Shaping a minibinder against a phosphopantetheine attachment site

The target is a phosphopantetheine attachment site from Streptosporangiaceae.

Target sequence: MRERVAELVSKASGGDLAVADILAAECSLPALGLTSIAYLRLIDLLEVEFDCDVDLDGGHLDTLDGLVEHIAGQRK

Starting binder sequence: SNRERRYARRAYKIVVYVIRERLSGSPEKKREALEKAEELFKEALEGPTPPDKIDNLVLKVDAKIEELLRQQ

Folding the sequences together gives this model.
Amino acid sequence: MRERVAELVSKASGGDLAVADILAAECSLPALGLTSIAYLRLIDLLEVEFDCDVDLDGGHLDTLDGLVEHIAGQRK
Amino acid sequence: SNRERRYARRAYKIVVYVIRERLSGSPEKKREALEKAEELFKEALEGPTPPDKIDNLVLKVDAKIEELLRQQ
């Protein structure tokens, strides 16, 4: 799941962020350079891929691992 | 529609979050970007606004963030 989410982050960035760099990152996605438009696109991609409803009010969706944990909790 | 309003609110939350993350080292730049975002979204949040128009507002905020990041 983690690698697939990283692939979607890279796709949302239009390829500007490499999957390897996303997987290695210890900082937030915006700190890596993910733009607001790319982040908005990322949420759409995640909801389609994992058939979920991402809740932005959760407060822990800014890192790769935070996204993975959130999606895993929703899929059950 | 409710879906259009939800999209606009989601987009606004995202731009605010990204501003706070990327401009955290400069309260002045953060304030300027937040004021720009509020100005751009003022009318869009009050009524239904097409997603294409919301995307353009998001792009304008991203452009402002990049402009401010180039200023040392």

Every structure and outcome here reflects how a prediction model sees the interface, and none comes from an experiment.

The first design gives the binder proline in place of Ala44 and glutamate in place of Leu59. The modelled interface deteriorates sharply, and no reliable binding arrangement emerges. Leu59, in helix 3, originally rests on target Ile37, while Ala44, in helix 2, makes no lasting contact. Proline disrupts helices, so damage to the binder's fold is a plausible cause. The starting binder remains the parent sequence, the best so far and the basis for the next swaps.

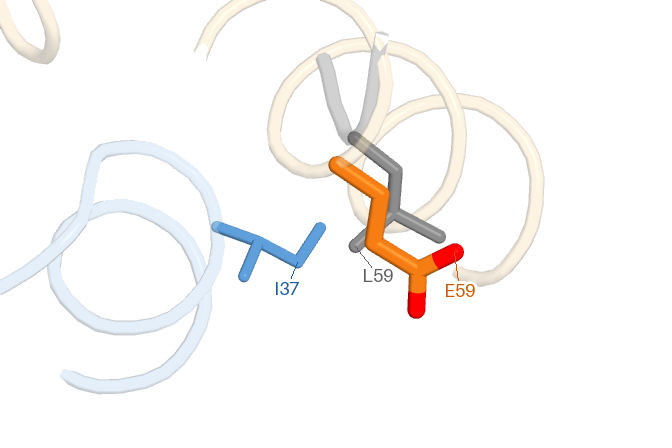
Glutamate in place of binder Leu59, overlaid on the earlier pose near target Ile37, with the old side chain gray, the new one orange and the target blue. Dashes in these pictures mark polar contacts in a single prediction; the text follows the consensus of the predictions, so the two can differ.

Next come phenylalanine in place of Tyr17, glutamine in place of Glu46 and arginine in place of Leu59. The predicted effect is positive, and all three enter the parent sequence. In helix 1, Phe17 still lies against target Pro30, Tyr39 and Asp62, but loses the hydrogen bond to that aspartate. Gln46 is away from the interface, and Arg59 touches target Ile37 near the like-charged target Arg41. Binder Arg6 gains a salt bridge to target Glu47, while binder Arg10 sheds several contacts. These mixed changes do not readily explain the gain.

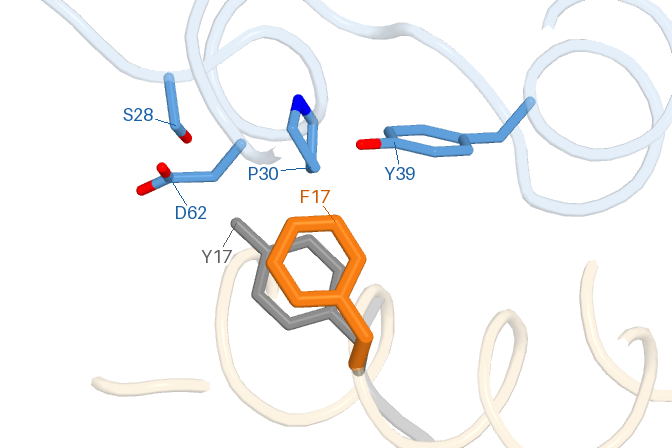
Phenylalanine in place of binder Tyr17, beside target Pro30, Tyr39 and Asp62.

Helix 3 then receives methionine in place of Asp55, asparagine in place of Val58 and threonine in place of Asp62. This is computed to be strongly unfavorable. Met55 retains contact with target Ile37, and Asn58 adds hydrogen bonds to target Ser36. Thr62, however, loses the aspartate's bonds to the backbone of target Ser36 and Ile37. A carboxylate suits the exposed backbone amides at the start of a helix, so its removal may outweigh the new bonds.

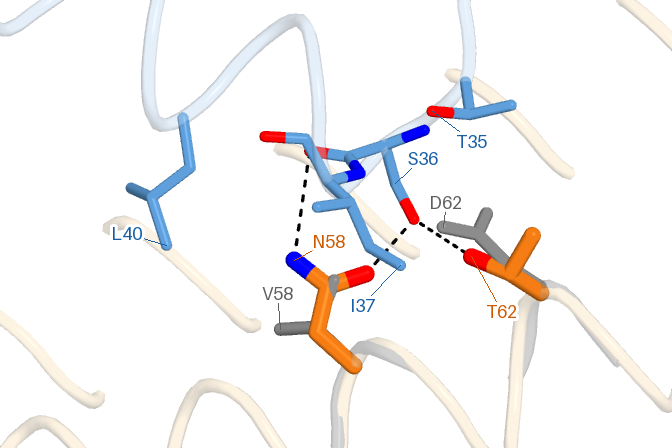
Asparagine and threonine in place of binder Val58 and Asp62, near target Thr35, Ser36 and Ile37.

With lysine in place of Arg10, tyrosine in place of Phe17 and lysine in place of Glu21, the modelled interface improves. Lys10 keeps the salt bridge to target Glu47 and trades a backbone bond to target Val54 for packing against target Leu40 and Ile43. The restored Tyr17 hydrogen bonds to target Asp62 and the backbone of target Leu61 and Asp62. Lys21 forms a salt bridge with that same aspartate, where Glu21 presents a like charge. Better pairing around this acid probably helps, although no swap is isolated. All three are carried forward.

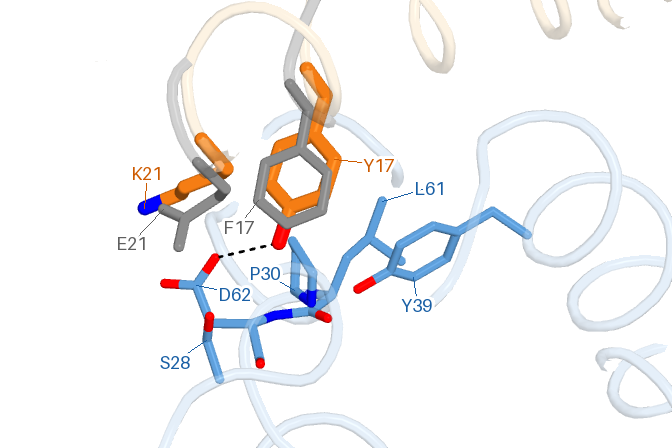
Tyrosine and lysine in place of binder Phe17 and Glu21, with target Pro30, Tyr39, Leu61 and Asp62.

Glutamine in place of Lys13 and arginine in place of Tyr17 have a large negative predicted effect. Gln13 reduces a salt bridge with target Asp57 to a hydrogen bond. Arg17 pairs with target Asp62 and finds new backbone partners, but gives up the ring's packing against target Pro30, Tyr39 and Leu61. Charge pairing seems a poor substitute for covering this nonpolar patch.

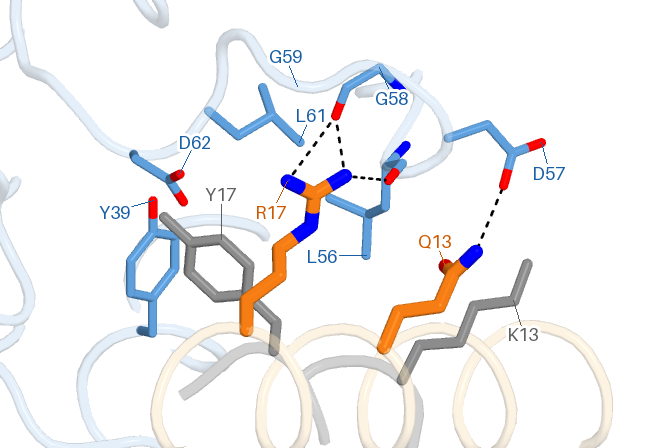
Arginine and glutamine in place of binder Tyr17 and Lys13, among target Tyr39, Leu56, Asp57 and Asp62.

Another design puts histidine in place of Tyr17 and serine in place of Asp55, and the modelled interface deteriorates greatly. His17 reaches target Tyr39, Leu61 and Asp62, but lacks the tyrosine's hydrogen bonds and its contact with target Pro30. Ser55 only grazes target Ile37, against which the aspartate sits. Both replacements may be too short for their sites.

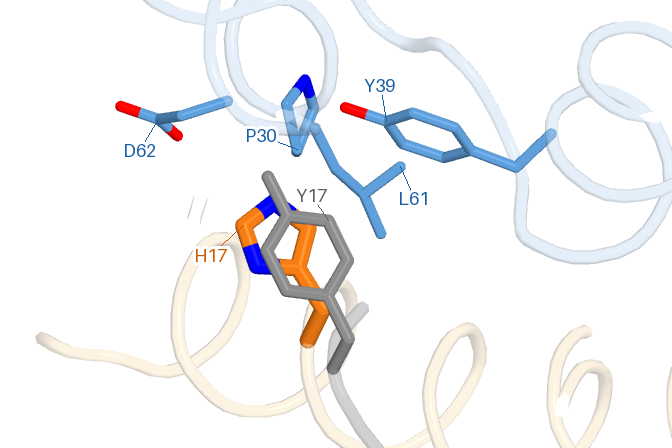
Histidine in place of binder Tyr17, facing target Pro30, Tyr39, Leu61 and Asp62.

Valine in place of Ile14, arginine in place of Lys42 and glutamate in place of Arg59 leave the prediction essentially unchanged. Val14 covers target Ser36, Tyr39 and Leu40 as isoleucine does, and binder position 42 stays clear of the target. Glu59 still touches target Ile37 despite the reversed charge, which suggests that charge matters little there and points further toward proline as the trouble in the first design. The parent sequence is kept.

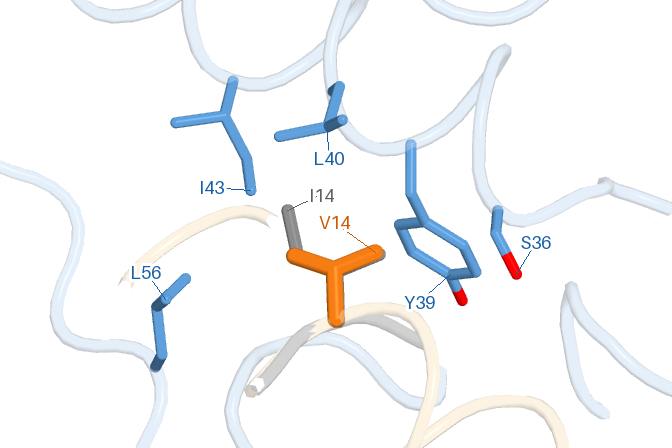
Valine in place of binder Ile14, against target Ser36, Tyr39 and Leu40.

Helix 1 next takes glutamine in place of Lys10, arginine in place of Lys13 and leucine in place of Lys21. The combination is computed to be highly unfavorable. Arg13 preserves the salt bridge to target Asp57, but Gln10 loses the one to target Glu47 and scarcely reaches the nearby hydrophobic residues. Leu21 stays on target Pro30 but cannot pair with target Asp62. Removing positive charges opposite these acids is the likely cost.

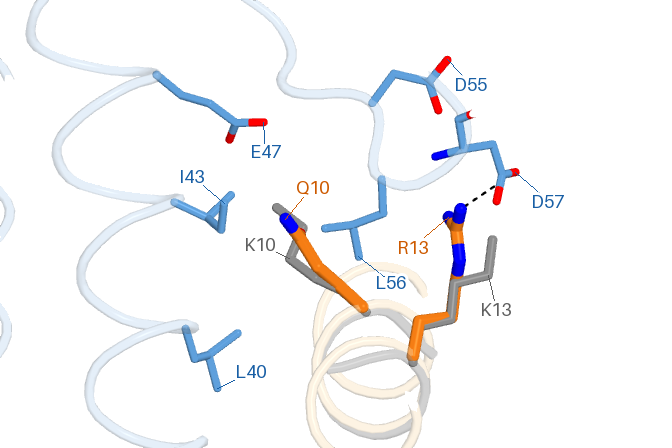
Glutamine and arginine in place of binder Lys10 and Lys13, near target Glu47, Leu56 and Asp57.

For methionine in place of Ala11, histidine in place of Arg22 and glutamate in place of Asp62, the predicted effect is severely negative. The binder can no longer be placed with confidence. In the parent sequence, Ala11 meets target Leu40, Arg22 meets target Pro30, and Asp62 bonds to target Ser36 and Ile37. Methionine may crowd the interface, or glutamate may overshoot the backbone site, but the causes cannot be separated.

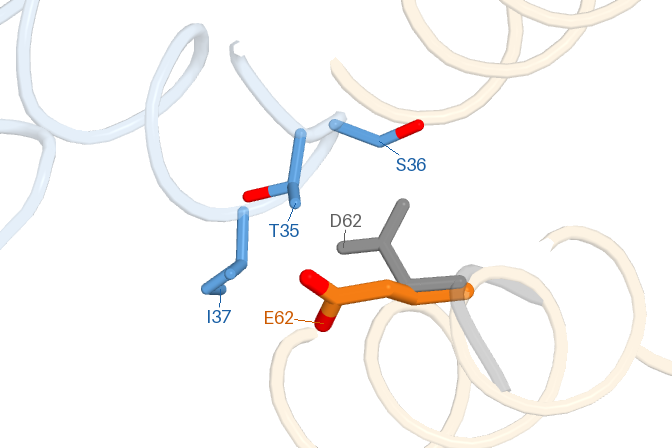
Glutamate in place of binder Asp62, superimposed on the earlier pose at target Thr35, Ser36 and Ile37.

Tyrosine in place of Lys10 arrives with glutamine in place of Val18, and the modelled interface deteriorates markedly. Tyr10 touches only target Leu56, losing the salt bridge to target Glu47 and the packing on target Leu40 and Ile43. Gln18 keeps the valine's contacts and adds a backbone bond to target Leu34. That bond apparently cannot offset the losses, and partly burying an amide may carry its own penalty.

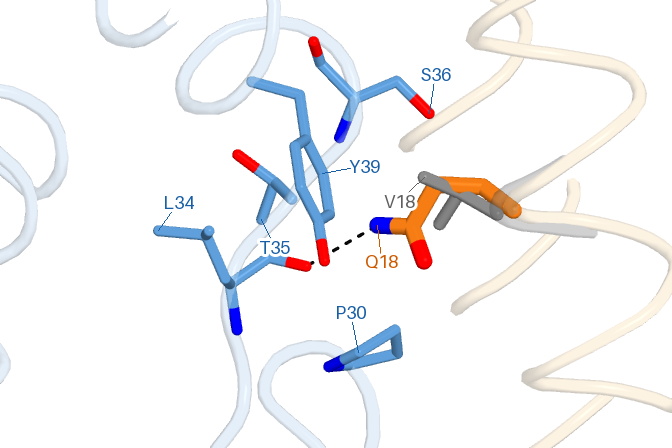
Glutamine in place of binder Val18, alongside target Leu34, Thr35, Ser36 and Tyr39.

The following design has phenylalanine in place of Tyr7 and arginine in place of Lys10. It is computed to be favorable and becomes the parent sequence. Either ring at binder position 7 rests on target Leu40. Arg10 gives up some hydrophobic contact, but bridges both target Glu47 and Asp53 and bonds to the backbone of target Val54. Binder Arg6 also gains a salt bridge to target Asp53, and binder Ile14 reaches target Leu56. Arginine's broad charged group can serve several partners at once, a plausible advantage here, though Phe7 may contribute.

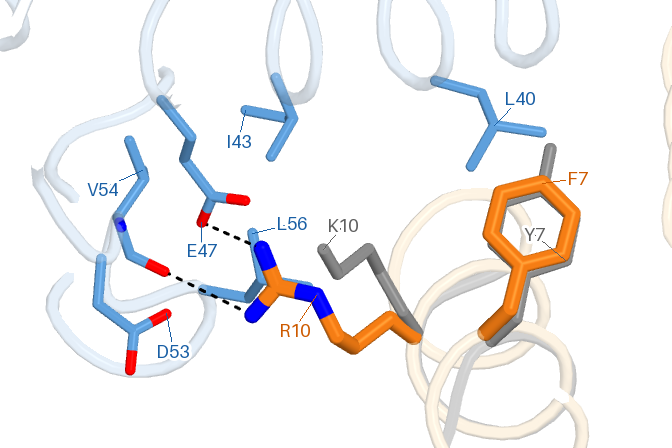
Arginine and phenylalanine in place of binder Lys10 and Tyr7, with target Leu40, Glu47, Asp53 and Val54.

Isoleucine in place of Tyr17, alanine in place of Arg59 and threonine in place of Asp62 have a strongly negative predicted effect, leaving no dependable model of the complex. The swaps remove the ring that covers target Pro30, Tyr39 and Leu61, shorten a side chain on target Ile37, and take the carboxylate away from target Ser36. Both contacting helices probably lose an anchor together.

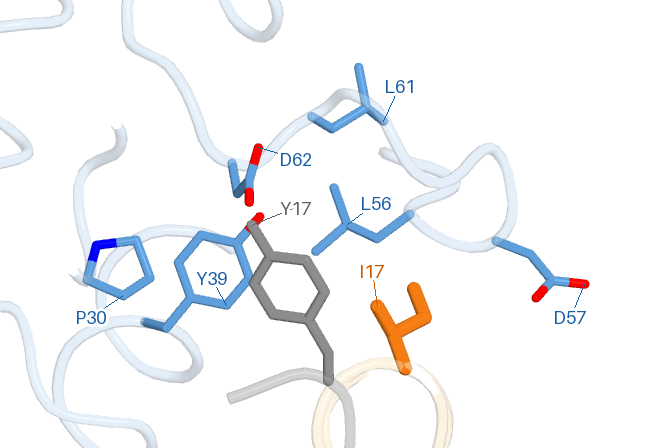
Isoleucine in place of binder Tyr17, near target Pro30, Tyr39, Leu61 and Asp62.

When the binder carries glutamate in place of Lys13, alanine in place of Val18 and histidine in place of Arg59, the modelled interface deteriorates substantially. Glu13 cannot maintain the salt bridge to target Asp57, and Ala18 falls short of target Tyr39. His59 still meets target Ile37, while binder Ile14 and Val15 each lose some packing. The likely problem is a charge mismatch combined with a looser fit along helix 1.

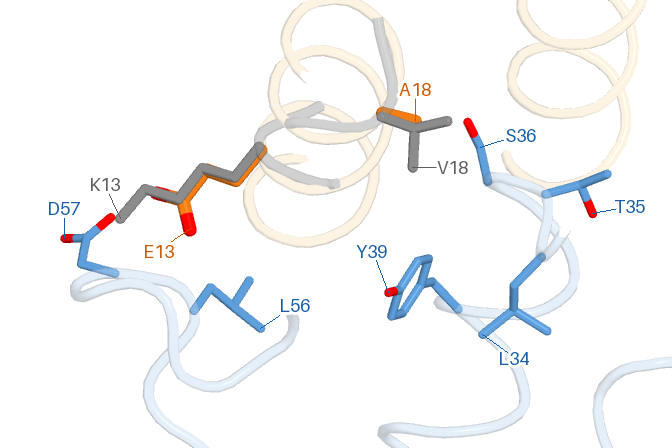
Alanine and glutamate in place of binder Val18 and Lys13, opposite target Ser36, Tyr39, Leu56 and Asp57.

A design with lysine in place of Arg6 and proline in place of Asp62 is computed to be very unfavorable, and its position on the target is uncertain. Lysine could in principle keep the arginine's salt bridge to target Asp53. Proline cannot reproduce the aspartate's hydrogen bonds to target Ser36 and Ile37 and may distort helix 3, making it the stronger suspect.

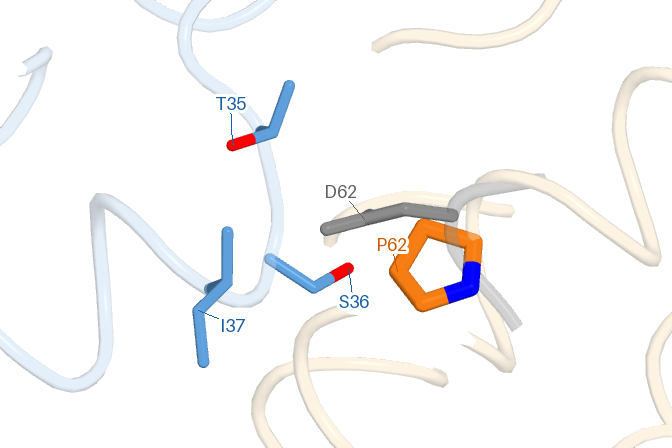
Proline in place of binder Asp62, laid over the earlier pose beside target Thr35, Ser36 and Ile37.

In the middle of helix 1 come arginine in place of Ile14, tyrosine in place of Val15 and alanine in place of Val18. The predicted effect is large and negative, with no trustworthy placement of the binder. The original side chains together form a compact nonpolar surface over target Ser36, Tyr39, Leu40 and Leu56. Adding charge and bulk while shrinking a neighbor presumably spoils that fit.

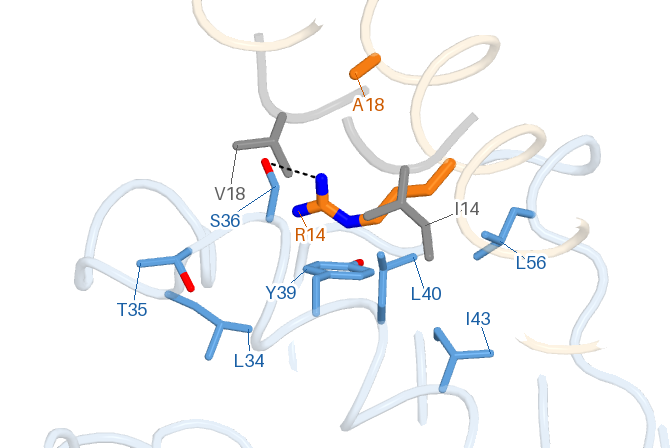
Arginine and alanine in place of binder Ile14 and Val18, by target Ser36, Tyr39, Leu40 and Leu56.

With isoleucine in place of Asp55, glutamine in place of Val58 and leucine in place of Arg59, the modelled interface deteriorates steeply. All three still touch target Ile37, and Gln58 exchanges packing on target Ser36 for a bond to its backbone. Over in helix 1, Arg10 loses its bond to target Val54, and Ala11 and Ile14 part from target Leu40 and Leu56, respectively, as other contacts form. The helix 3 swaps may shift how the whole binder sits.

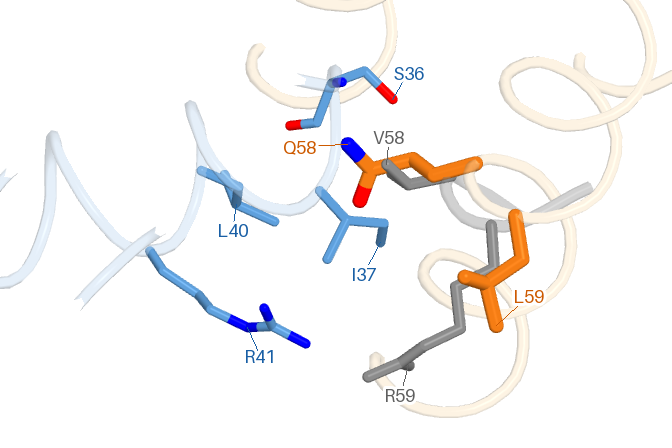
Glutamine and leucine in place of binder Val58 and Arg59, next to target Ser36, Ile37 and Arg41.

The best design overall is the one that introduces Phe7 and restores Arg10, and its modelled interface is confident and far better than the starting one. Its net changes are phenylalanine in place of Tyr7, lysine in place of Glu21, glutamine in place of Glu46 and arginine in place of Leu59.

Final binder sequence: SNRERRFARRAYKIVVYVIRKRLSGSPEKKREALEKAEELFKEALQGPTPPDKIDNLVRKVDAKIEELLRQQ

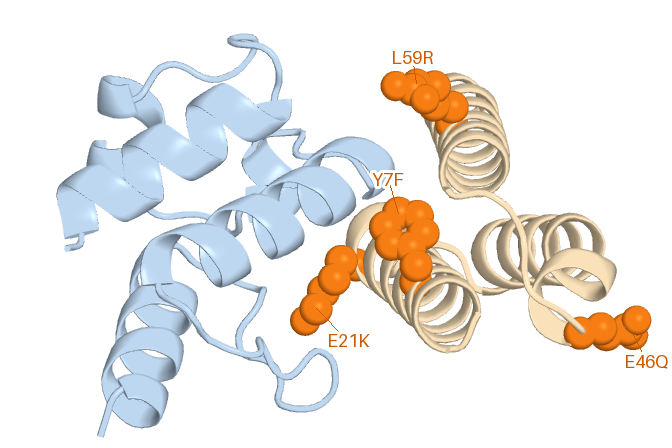
The final complex, with the target pale blue, the binder pale orange and side chains that differ from the start as orange spheres.

Because the swaps come in groups, preferences at single positions are inferences. On binder helix 1, the predictions favor positive side chains facing the target's acids: Arg10 for target Glu47 and Asp53, Lys13 for target Asp57, and Lys21 for target Asp62. They also favor a nonpolar strip, with a ring at position 7, isoleucine or valine at 14, and valine at 18. Binder Tyr17 supplies both packing and hydrogen bonds, and among its replacements only phenylalanine appears in an improved design.

On binder helix 3, the predictions favor keeping Asp62 against the backbone of target Ser36 and Ile37, supported by the binder's Asp55 and compact Val58, while position 59 accepts either charge. They disfavor proline within helices, loss of the positive charges opposite target acids, and polar or bulky replacements at snug nonpolar positions, even when these add a hydrogen bond.